# Designing a minibinder against a DUF6894 protein

The target is a DUF6894 domain-containing protein from Alphaproteobacteria, possibly just one domain of it.

Target sequence: MPRFYINFRNADEIAKDDIGVELPSLEDARAVALISAREIVADNIKGNAKNPLEAVIITGESGEDLMTIPARDVLPESLKK

The 77-residue starting binder: HIYDRAAFVLANLIGNPSEDPMELFKENGLEEELIELAKLSDKELFEKLIEIAKKFGINRSEPHIMYVVKKIKKYAQ

Modelled complex:
């Protein structure tokens, strides 16, 4: 089963996932990453964060970038207006 | 017991992560405990946070818990 790494970027740094998660596909990894990113964005809003999440980055076992999801894309459509 | 206090503060980090874990630990008199936690391997700390989340009924995804691990690990150096 492939292993995916879910990394979170803000203005200052990338919090790199050194453990990863075994999932059947990149689409499953995307679903997990979206859940996590939404949790972090909600916390950023609650705390009026100075450096809120900018993107979540899914990488593979060789460190290759597989997908980048901007934080704006994790919001419900009504909040993006 | 000191582990009980650290567990409660860690649960707060998982449920409502601050931008700076050290400020939260200092407020609770647990500065040295944060430094010791930061010396654990990423996997050891991750597993401890999973256990704490279960104990306190906190629902957070595993990548979110790894994000908290990385915030703590900044104090290892």
């Amino acid at each position: 089963m492939p292993r995916f790494y879910i990394n979170f970027r803000n203005a200052d740094e990338i919090a790199k996932d050194d453990i990863g998660v075994e999932l059947p596909s990149l689409e499953d990894a995307r679903a997990v990453a979206l859940i996590s990113a939404r949790e972090i964005v909600a916390d950023n809003i609650k705390g009026n964060a100075k450096n809120p999440l900018e993107a979540v980055i899914i990488t593979g076992e060789s460190g290759e970038d597989l997908m980048t999801i901007p934080a704006r894309d994790v919001l419900p459509e009504s909040l993006k207006k | 017991h000191i582990y009980d206090r650290a567990a409660f503060v860690l649960a707060n980090l998982i449920g409502n992560p601050s931008e700076d874990p050290m400020e939260l630990f200092k407020e609770n008199g647990l500065e040295e405990e944060l430094i010791e936690l930061a010396k654990l391997s990423d996997k050891e700390l991750f597993e401890k946070l999973i256990e704490i989340a279960k104990k306190f009924g906190i629902n957070r995804s595993e990548p979110h818990i790894m994000y908290v691990v990385k915030k703590i690990k900044k104090y290892a150096q």

The target's site combines a helix bearing V32, S36, E39, I40 and D43, strands bearing I6, F8 and A15, and a loop bearing D17, D18 and I19. It offers hydrophobic surface bordered by acidic side chains. All structures and binding outcomes here are computed, not measured. Each variant is built on the current lead, the best design so far, and compared with it.

## The binder's helices and neighbouring loops

What is the predicted outcome of changing R to M at position 60 and Y to D at position 67? A large reduction in binding. In the lead, binder R60 forms a salt bridge with target D43, and binder Y67 rests on target F8, A15 and I40. The variant cannot be placed reliably. Losing the charge pair and putting a carboxylate against hydrophobic surface could both contribute.

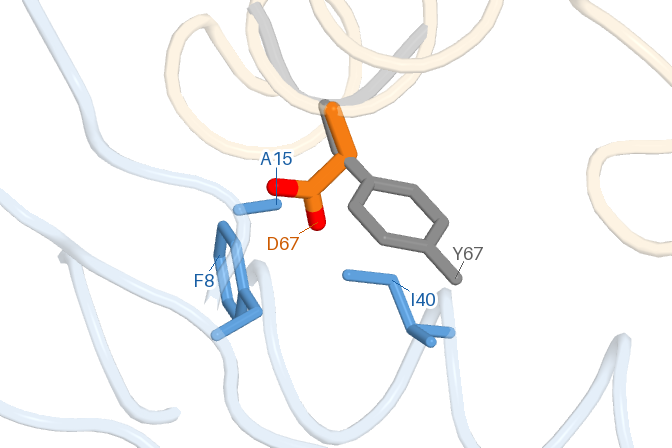
Y to D at position 67, overlaid on the lead's pose near target F8, A15 and I40, with the old side chain gray, the new one orange and target residues blue. These views use one predicted model apiece and draw its polar contacts as dashes; the text counts only contacts that most of the models share.

Does changing D to E at position 42 and P to A at position 63 enhance predicted binding? No, it falls sharply, and no dependable pose emerges. Glutamate retains the negative charge that binder D42 holds near target D18. Alanine offers less surface than binder P63, which nestles against target I6, F8, V32 and S36, though the pairing leaves the cause open.

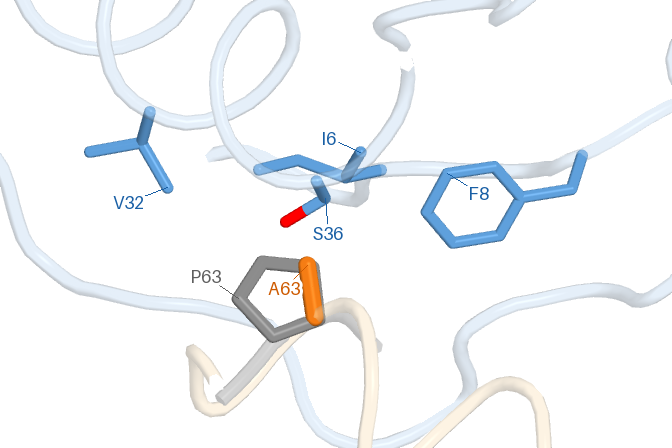
P to A at position 63, with target I6, F8, V32 and S36.

Is predicted binding gained or reduced with N to F at position 16? Gained. Neither side chain at this binder loop position touches the target consistently, so contacts do not explain the result. F16 is carried forward.

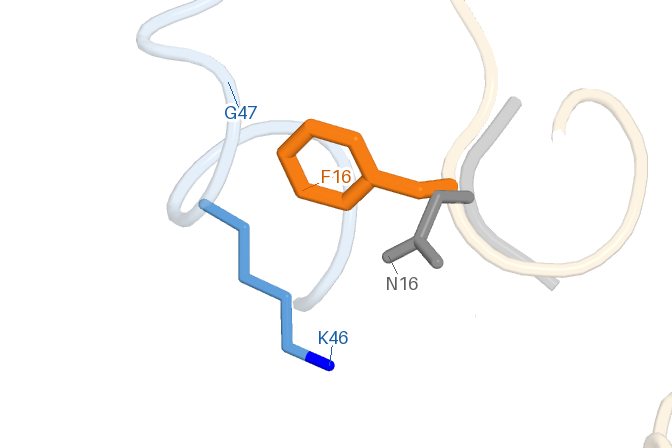
N to F at position 16, with target K46 and G47.

Should you prioritize P to S at position 17 with Y to N at position 67? No, expected binding drops steeply. Binder P17 lies against target D43, and the Y67 ring covers hydrophobic surface that a small, polar asparagine would probably leave bare. Without a trustworthy pose, what the serine does is unknown.

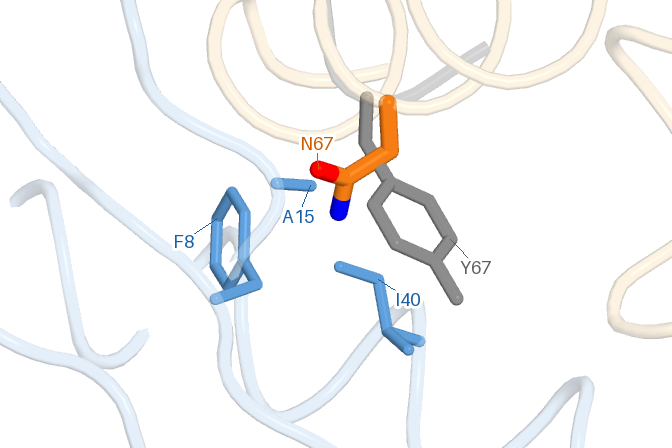
Y to N at position 67, overlaid on the lead's pose near target F8, A15 and I40.

With F to M at position 46 and R to I at position 60, is the variant predicted to bind more strongly or more weakly? Much more weakly, with no reliable placement. Binder F46 leans on target I19, and methionine keeps that position hydrophobic. Isoleucine cannot reproduce binder R60's salt bridge with target D43, but either change could be responsible.

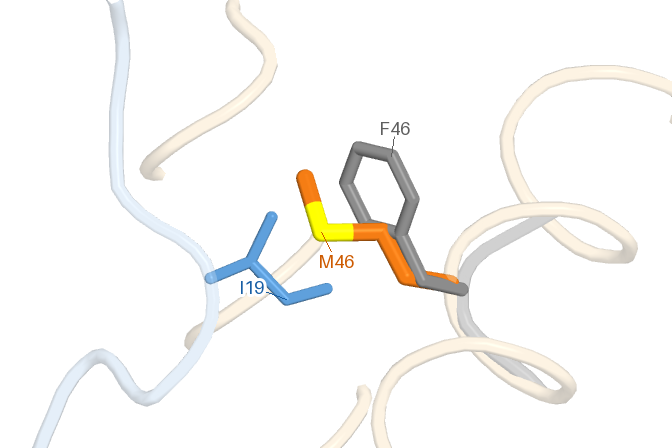
F to M at position 46, with target I19.

What is the modelled effect of K to W at position 43 and Y to V at position 67? A large reduction, leaving the pose uncertain. Binder K43 only grazes target I19, and tryptophan adds considerable bulk there. Valine is hydrophobic but may be too short to span target F8, A15 and I40 as tyrosine does.

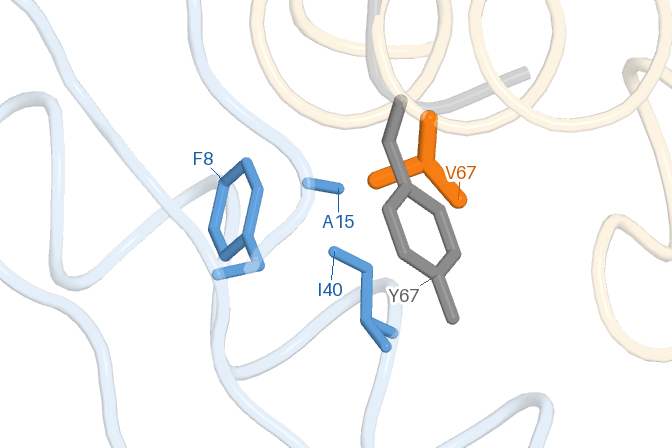
Y to V at position 67, overlaid on the lead's pose near target F8, A15 and I40.

Does P to I at position 63 enhance predicted binding? No, it greatly reduces it, and no convincing pose remains. This lone change shows that hydrophobicity is not enough against target I6, F8, V32 and S36. Proline's compact ring probably fits better, and its constrained backbone may help set the start of the binder's helix.

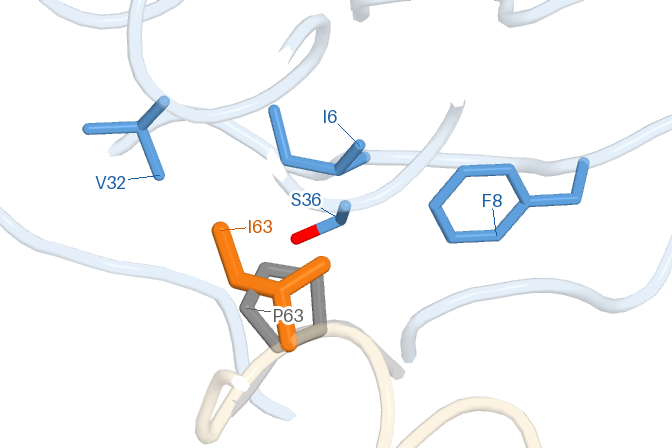
P to I at position 63, with target I6, F8, V32 and S36.

## Around the target's helix

Is predicted binding gained or reduced with H to Y at position 64 and K to E at position 70? Reduced, and the variant's placement is unclear. Binder H64 hydrogen-bonds to target E39 and packs against E39 and I40. Binder K70 touches target A15 and pairs with D18, so reversing its charge plausibly turns attraction into repulsion, masking whatever the tyrosine does.

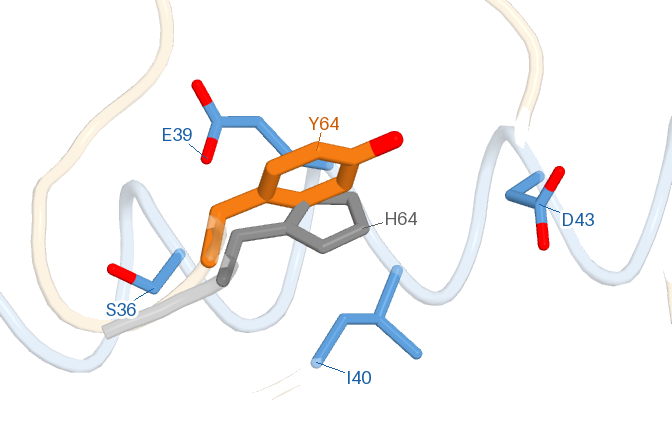
H to Y at position 64, with target S36, E39, I40 and D43.

Should you prioritize P to S at position 17 with H to Y at position 64? Yes, predicted binding rises greatly. Where proline only packed against target D43, binder S17 hydrogen-bonds to it through both side chain and backbone. Binder Y64 keeps the packing on target E39 and I40 but shifts its hydrogen bond from E39 to D43.

Nearby, binder F16 now meets target D43 and G47, and binder S18 bonds to the D43 backbone. The binder gives up R60's salt bridge and E19's contacts with target A49 and K50. Hydroxyls and a freed backbone NH suit a carboxylate, which may explain the gain, though neither change is isolated. Both earlier appeared with other partners that may have hidden their value, and both enter the lead.

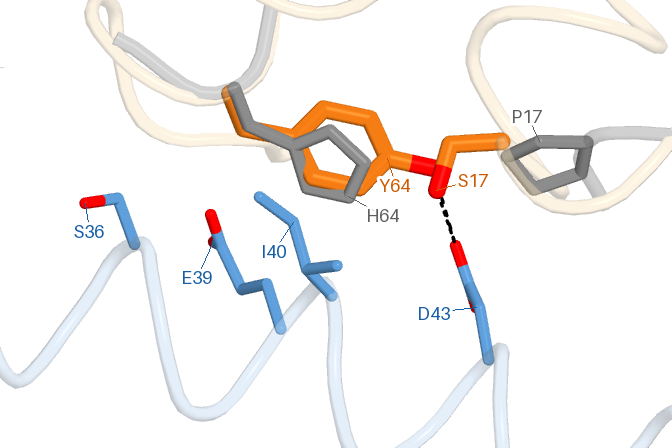
H to Y at position 64 and P to S at position 17, with target S36, E39, I40 and D43.

Does R to L at position 60 make a stronger or weaker binder in the model? A far weaker one. Binder R60 now packs against target E39, and leucine does too, but binder F16 loses touch with target D43, K46 and G47. Even without a salt bridge, arginine may suit these acidic surroundings and help position the loop carrying F16.

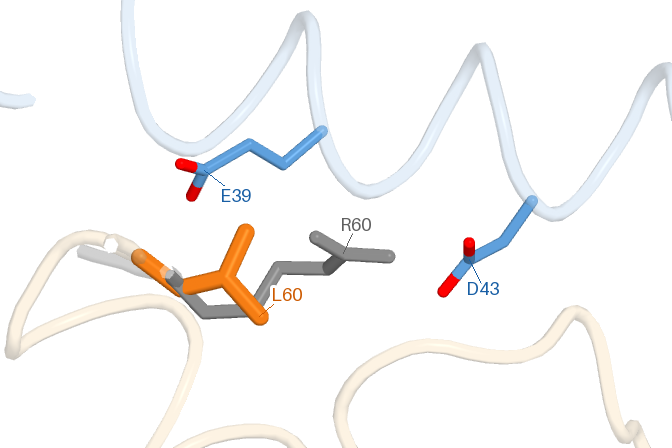
R to L at position 60, with target E39 and D43.

What is the predicted outcome of S to P at position 17 and R to K at position 60? A large reduction. Proline touches target D43 but cannot donate serine's hydrogen bonds. Lysine only brushes target E39 and D43, and binder F16 again disengages. Keeping a positive charge at position 60 does not rescue this pair.

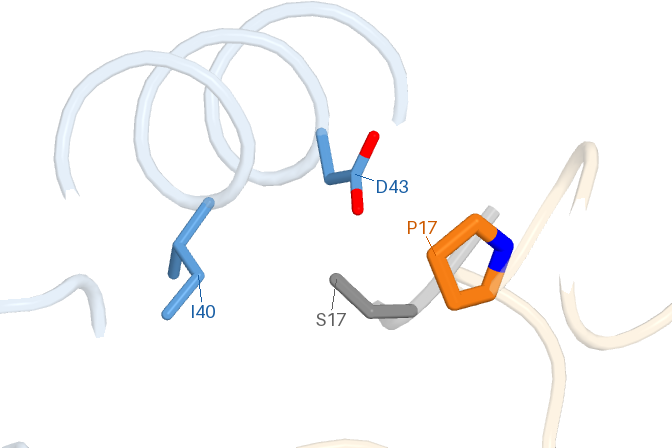
S to P at position 17, with target I40 and D43.

Does S to M at position 17 with M to H at position 66 enhance expected binding? No, it reduces it. Binder M17 keeps the backbone bond to target D43 but lacks the hydroxyl, and binder S18 loses its bonds to target D43 and N44. Binder H66 stays on target I19 and hydrogen-bonds to D17, which methionine merely touched. That bond and renewed contacts from binder E19 apparently fail to compensate.

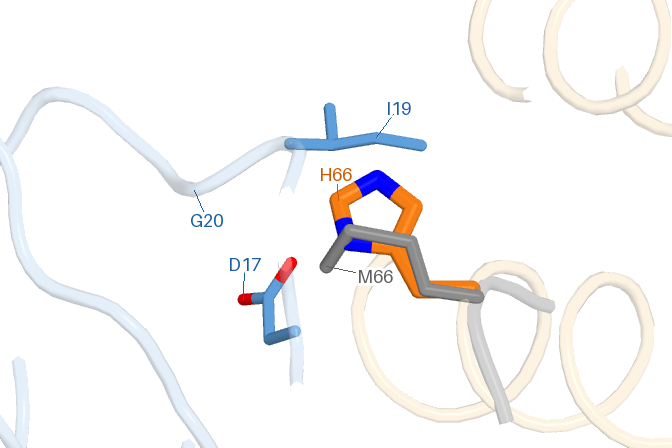
M to H at position 66, with target D17, I19 and G20.

## Hydrophobic surface and its polar rim

Is predicted binding gained or reduced with S to A at position 18 and P to A at position 63? Greatly reduced. Binder S18 bonds to target N44 and the D43 backbone, whereas alanine makes no lasting contact. Binder A63 reaches target I6 and F8 but no longer V32 or S36, and binder F16 lets go as well. Either smaller side chain could contribute.

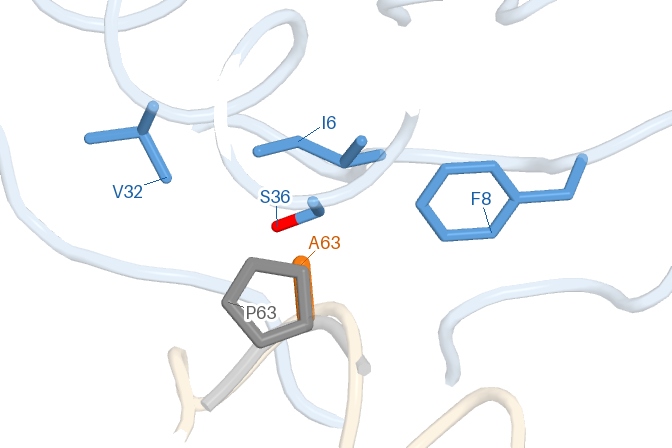
P to A at position 63, with target I6, F8, V32 and S36.

Should you prioritize Y to M at position 67? No, modelled binding falls a long way. Methionine retains target F8 and I40 but misses A15. Binder S17 and S18 also lose hydrogen bonds, although R60 regains its salt bridge. As with the other replacements here, the likely shortcoming is the absence of a broad, rigid ring.

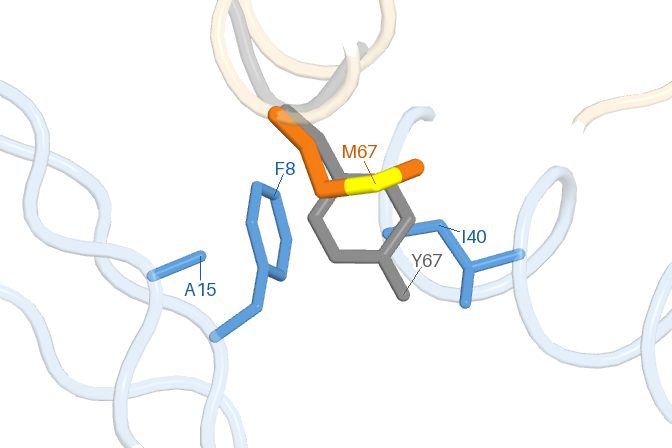
Y to M at position 67, with target F8, A15 and I40.

Is the variant with G to A at position 15 predicted to be stronger or weaker than the current lead? Weaker. Binder G15 ends the first helix and just skims target D43, while alanine makes no consistent contact. Binder F16 and S18 both lose contacts, suggesting that glycine allows a backbone turn that presents the loop.

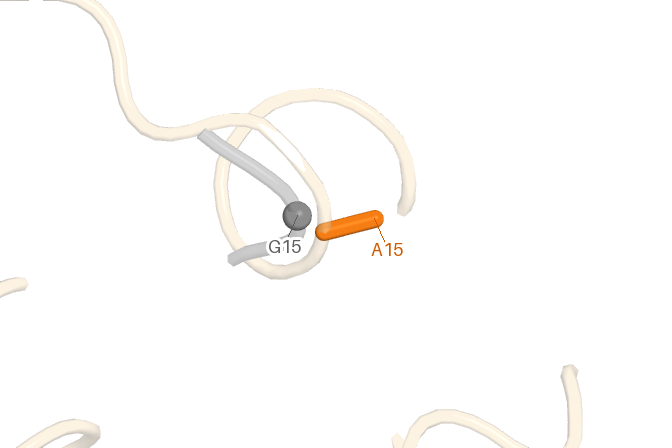
G to A at position 15, with no target residue close enough to be drawn.

What is the computed outcome of S to T at position 18 and R to N at position 60? A large reduction in binding, with no credible pose. Threonine keeps a hydroxyl, but its methyl may crowd target D43 and N44. Asparagine lacks arginine's reach and charge beside target E39. The two effects cannot be separated.

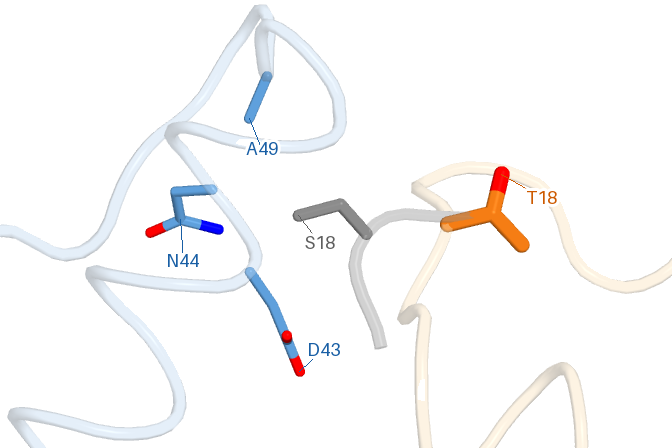
S to T at position 18, with target D43, N44 and A49.

Does S to P at position 18 with P to S at position 63 enhance predicted binding? No, it lowers it substantially. Binder P18 loses serine's hold on target D43 and N44, and binder F16 comes away too. Binder S63, like alanine, reaches only target I6 and F8. A new salt bridge from binder R60 to target E39 seems insufficient to offset these losses.

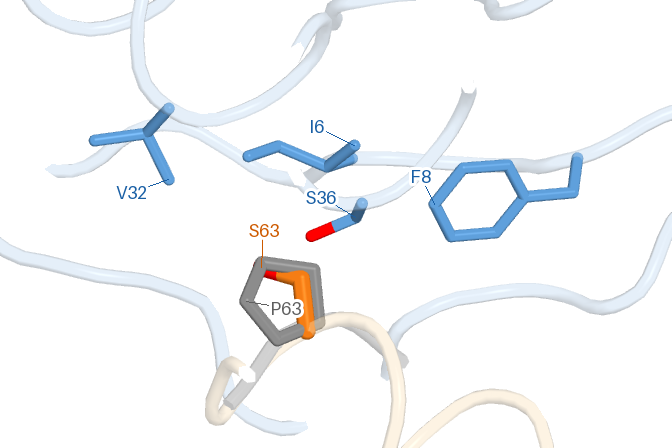
P to S at position 63, with target I6, F8, V32 and S36.

Is expected binding gained or reduced with P to E at position 63 and Y to H at position 64? Sharply reduced, and the pose is unresolved. Glutamate would bring charge into proline's largely hydrophobic niche, while the shorter histidine probably forfeits tyrosine's bond to target D43.

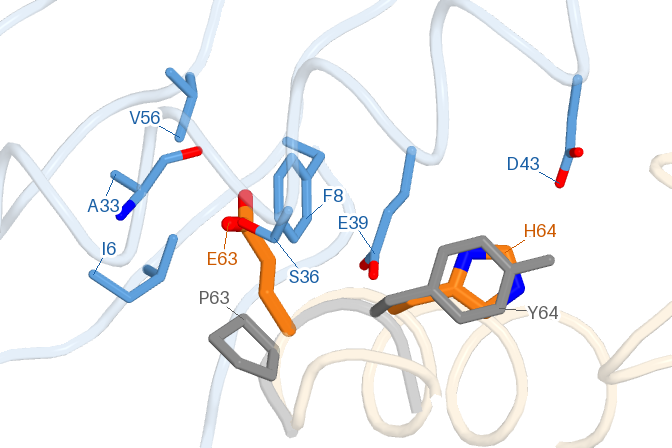
P to E at position 63 and Y to H at position 64, with target residues including I6, F8, S36, E39 and D43.

Should you prioritize F to L at position 46 with K to I at position 48? Yes, predicted binding rises. Leucine packs on target I19 as phenylalanine did, and binder D42 now touches I19 too. Neither residue at binder position 48 steadily contacts the target. The helix may sit more snugly, but the contacts do not show which change helps. Both are kept.

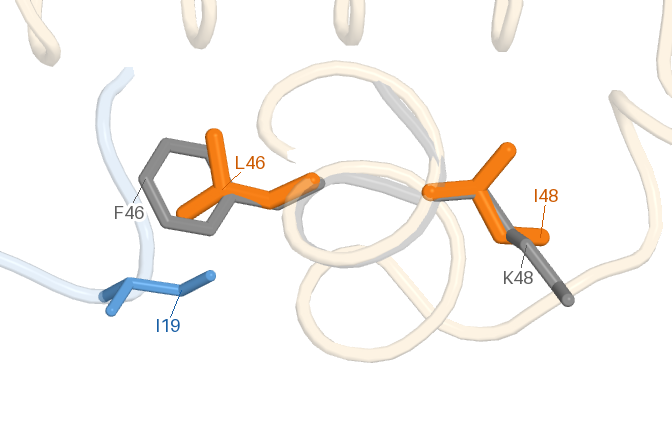
F to L at position 46 and K to I at position 48, with target I19.

## The whole interface

The best design carries F16, S17, L46, I48 and Y64. It is predicted to bind far better than the starting binder, with a confidently modelled interface.

Its sequence: HIYDRAAFVLANLIGFSSEDPMELFKENGLEEELIELAKLSDKELLEILIEIAKKFGINRSEPYIMYVVKKIKKYAQ

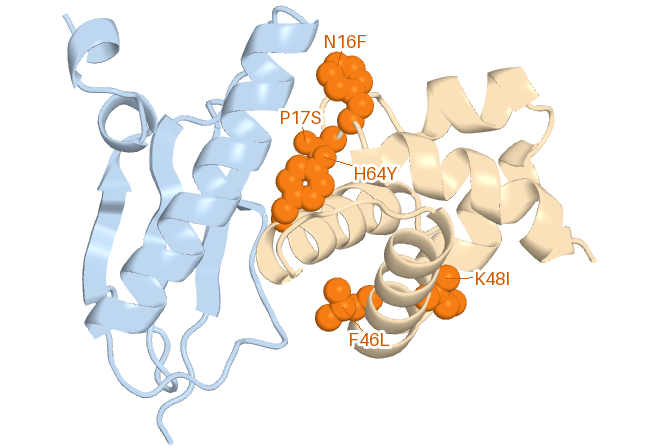
The final complex, with the target pale blue, the binder pale orange and side chains that differ from the start as orange spheres.

On the hydrophobic surface, the predictions favor a compact proline at binder position 63 against target I6, F8, V32 and S36, and a broad tyrosine at 67 across target F8, A15 and I40. Target I19 is well served by hydrophobic partners such as binder L46 and M66.

Around target D43 and N44, they favor hydrogen-bond donors: binder S17, S18 and Y64, with G15 and F16 completing the loop. The remaining acidic rim suits binder R60 and S61 beside target E39, and binder K70 and K74 paired with target D18 and E13.

They argue against replacing binder P63, Y67 or R60, even with other hydrophobic residues, and against acidic side chains at 63, 67 or 70, though those were tried only in pairs. Also avoid changes that pull binder residues 16 to 18 off the target, since extra salt bridges elsewhere do not make up for that in the predictions.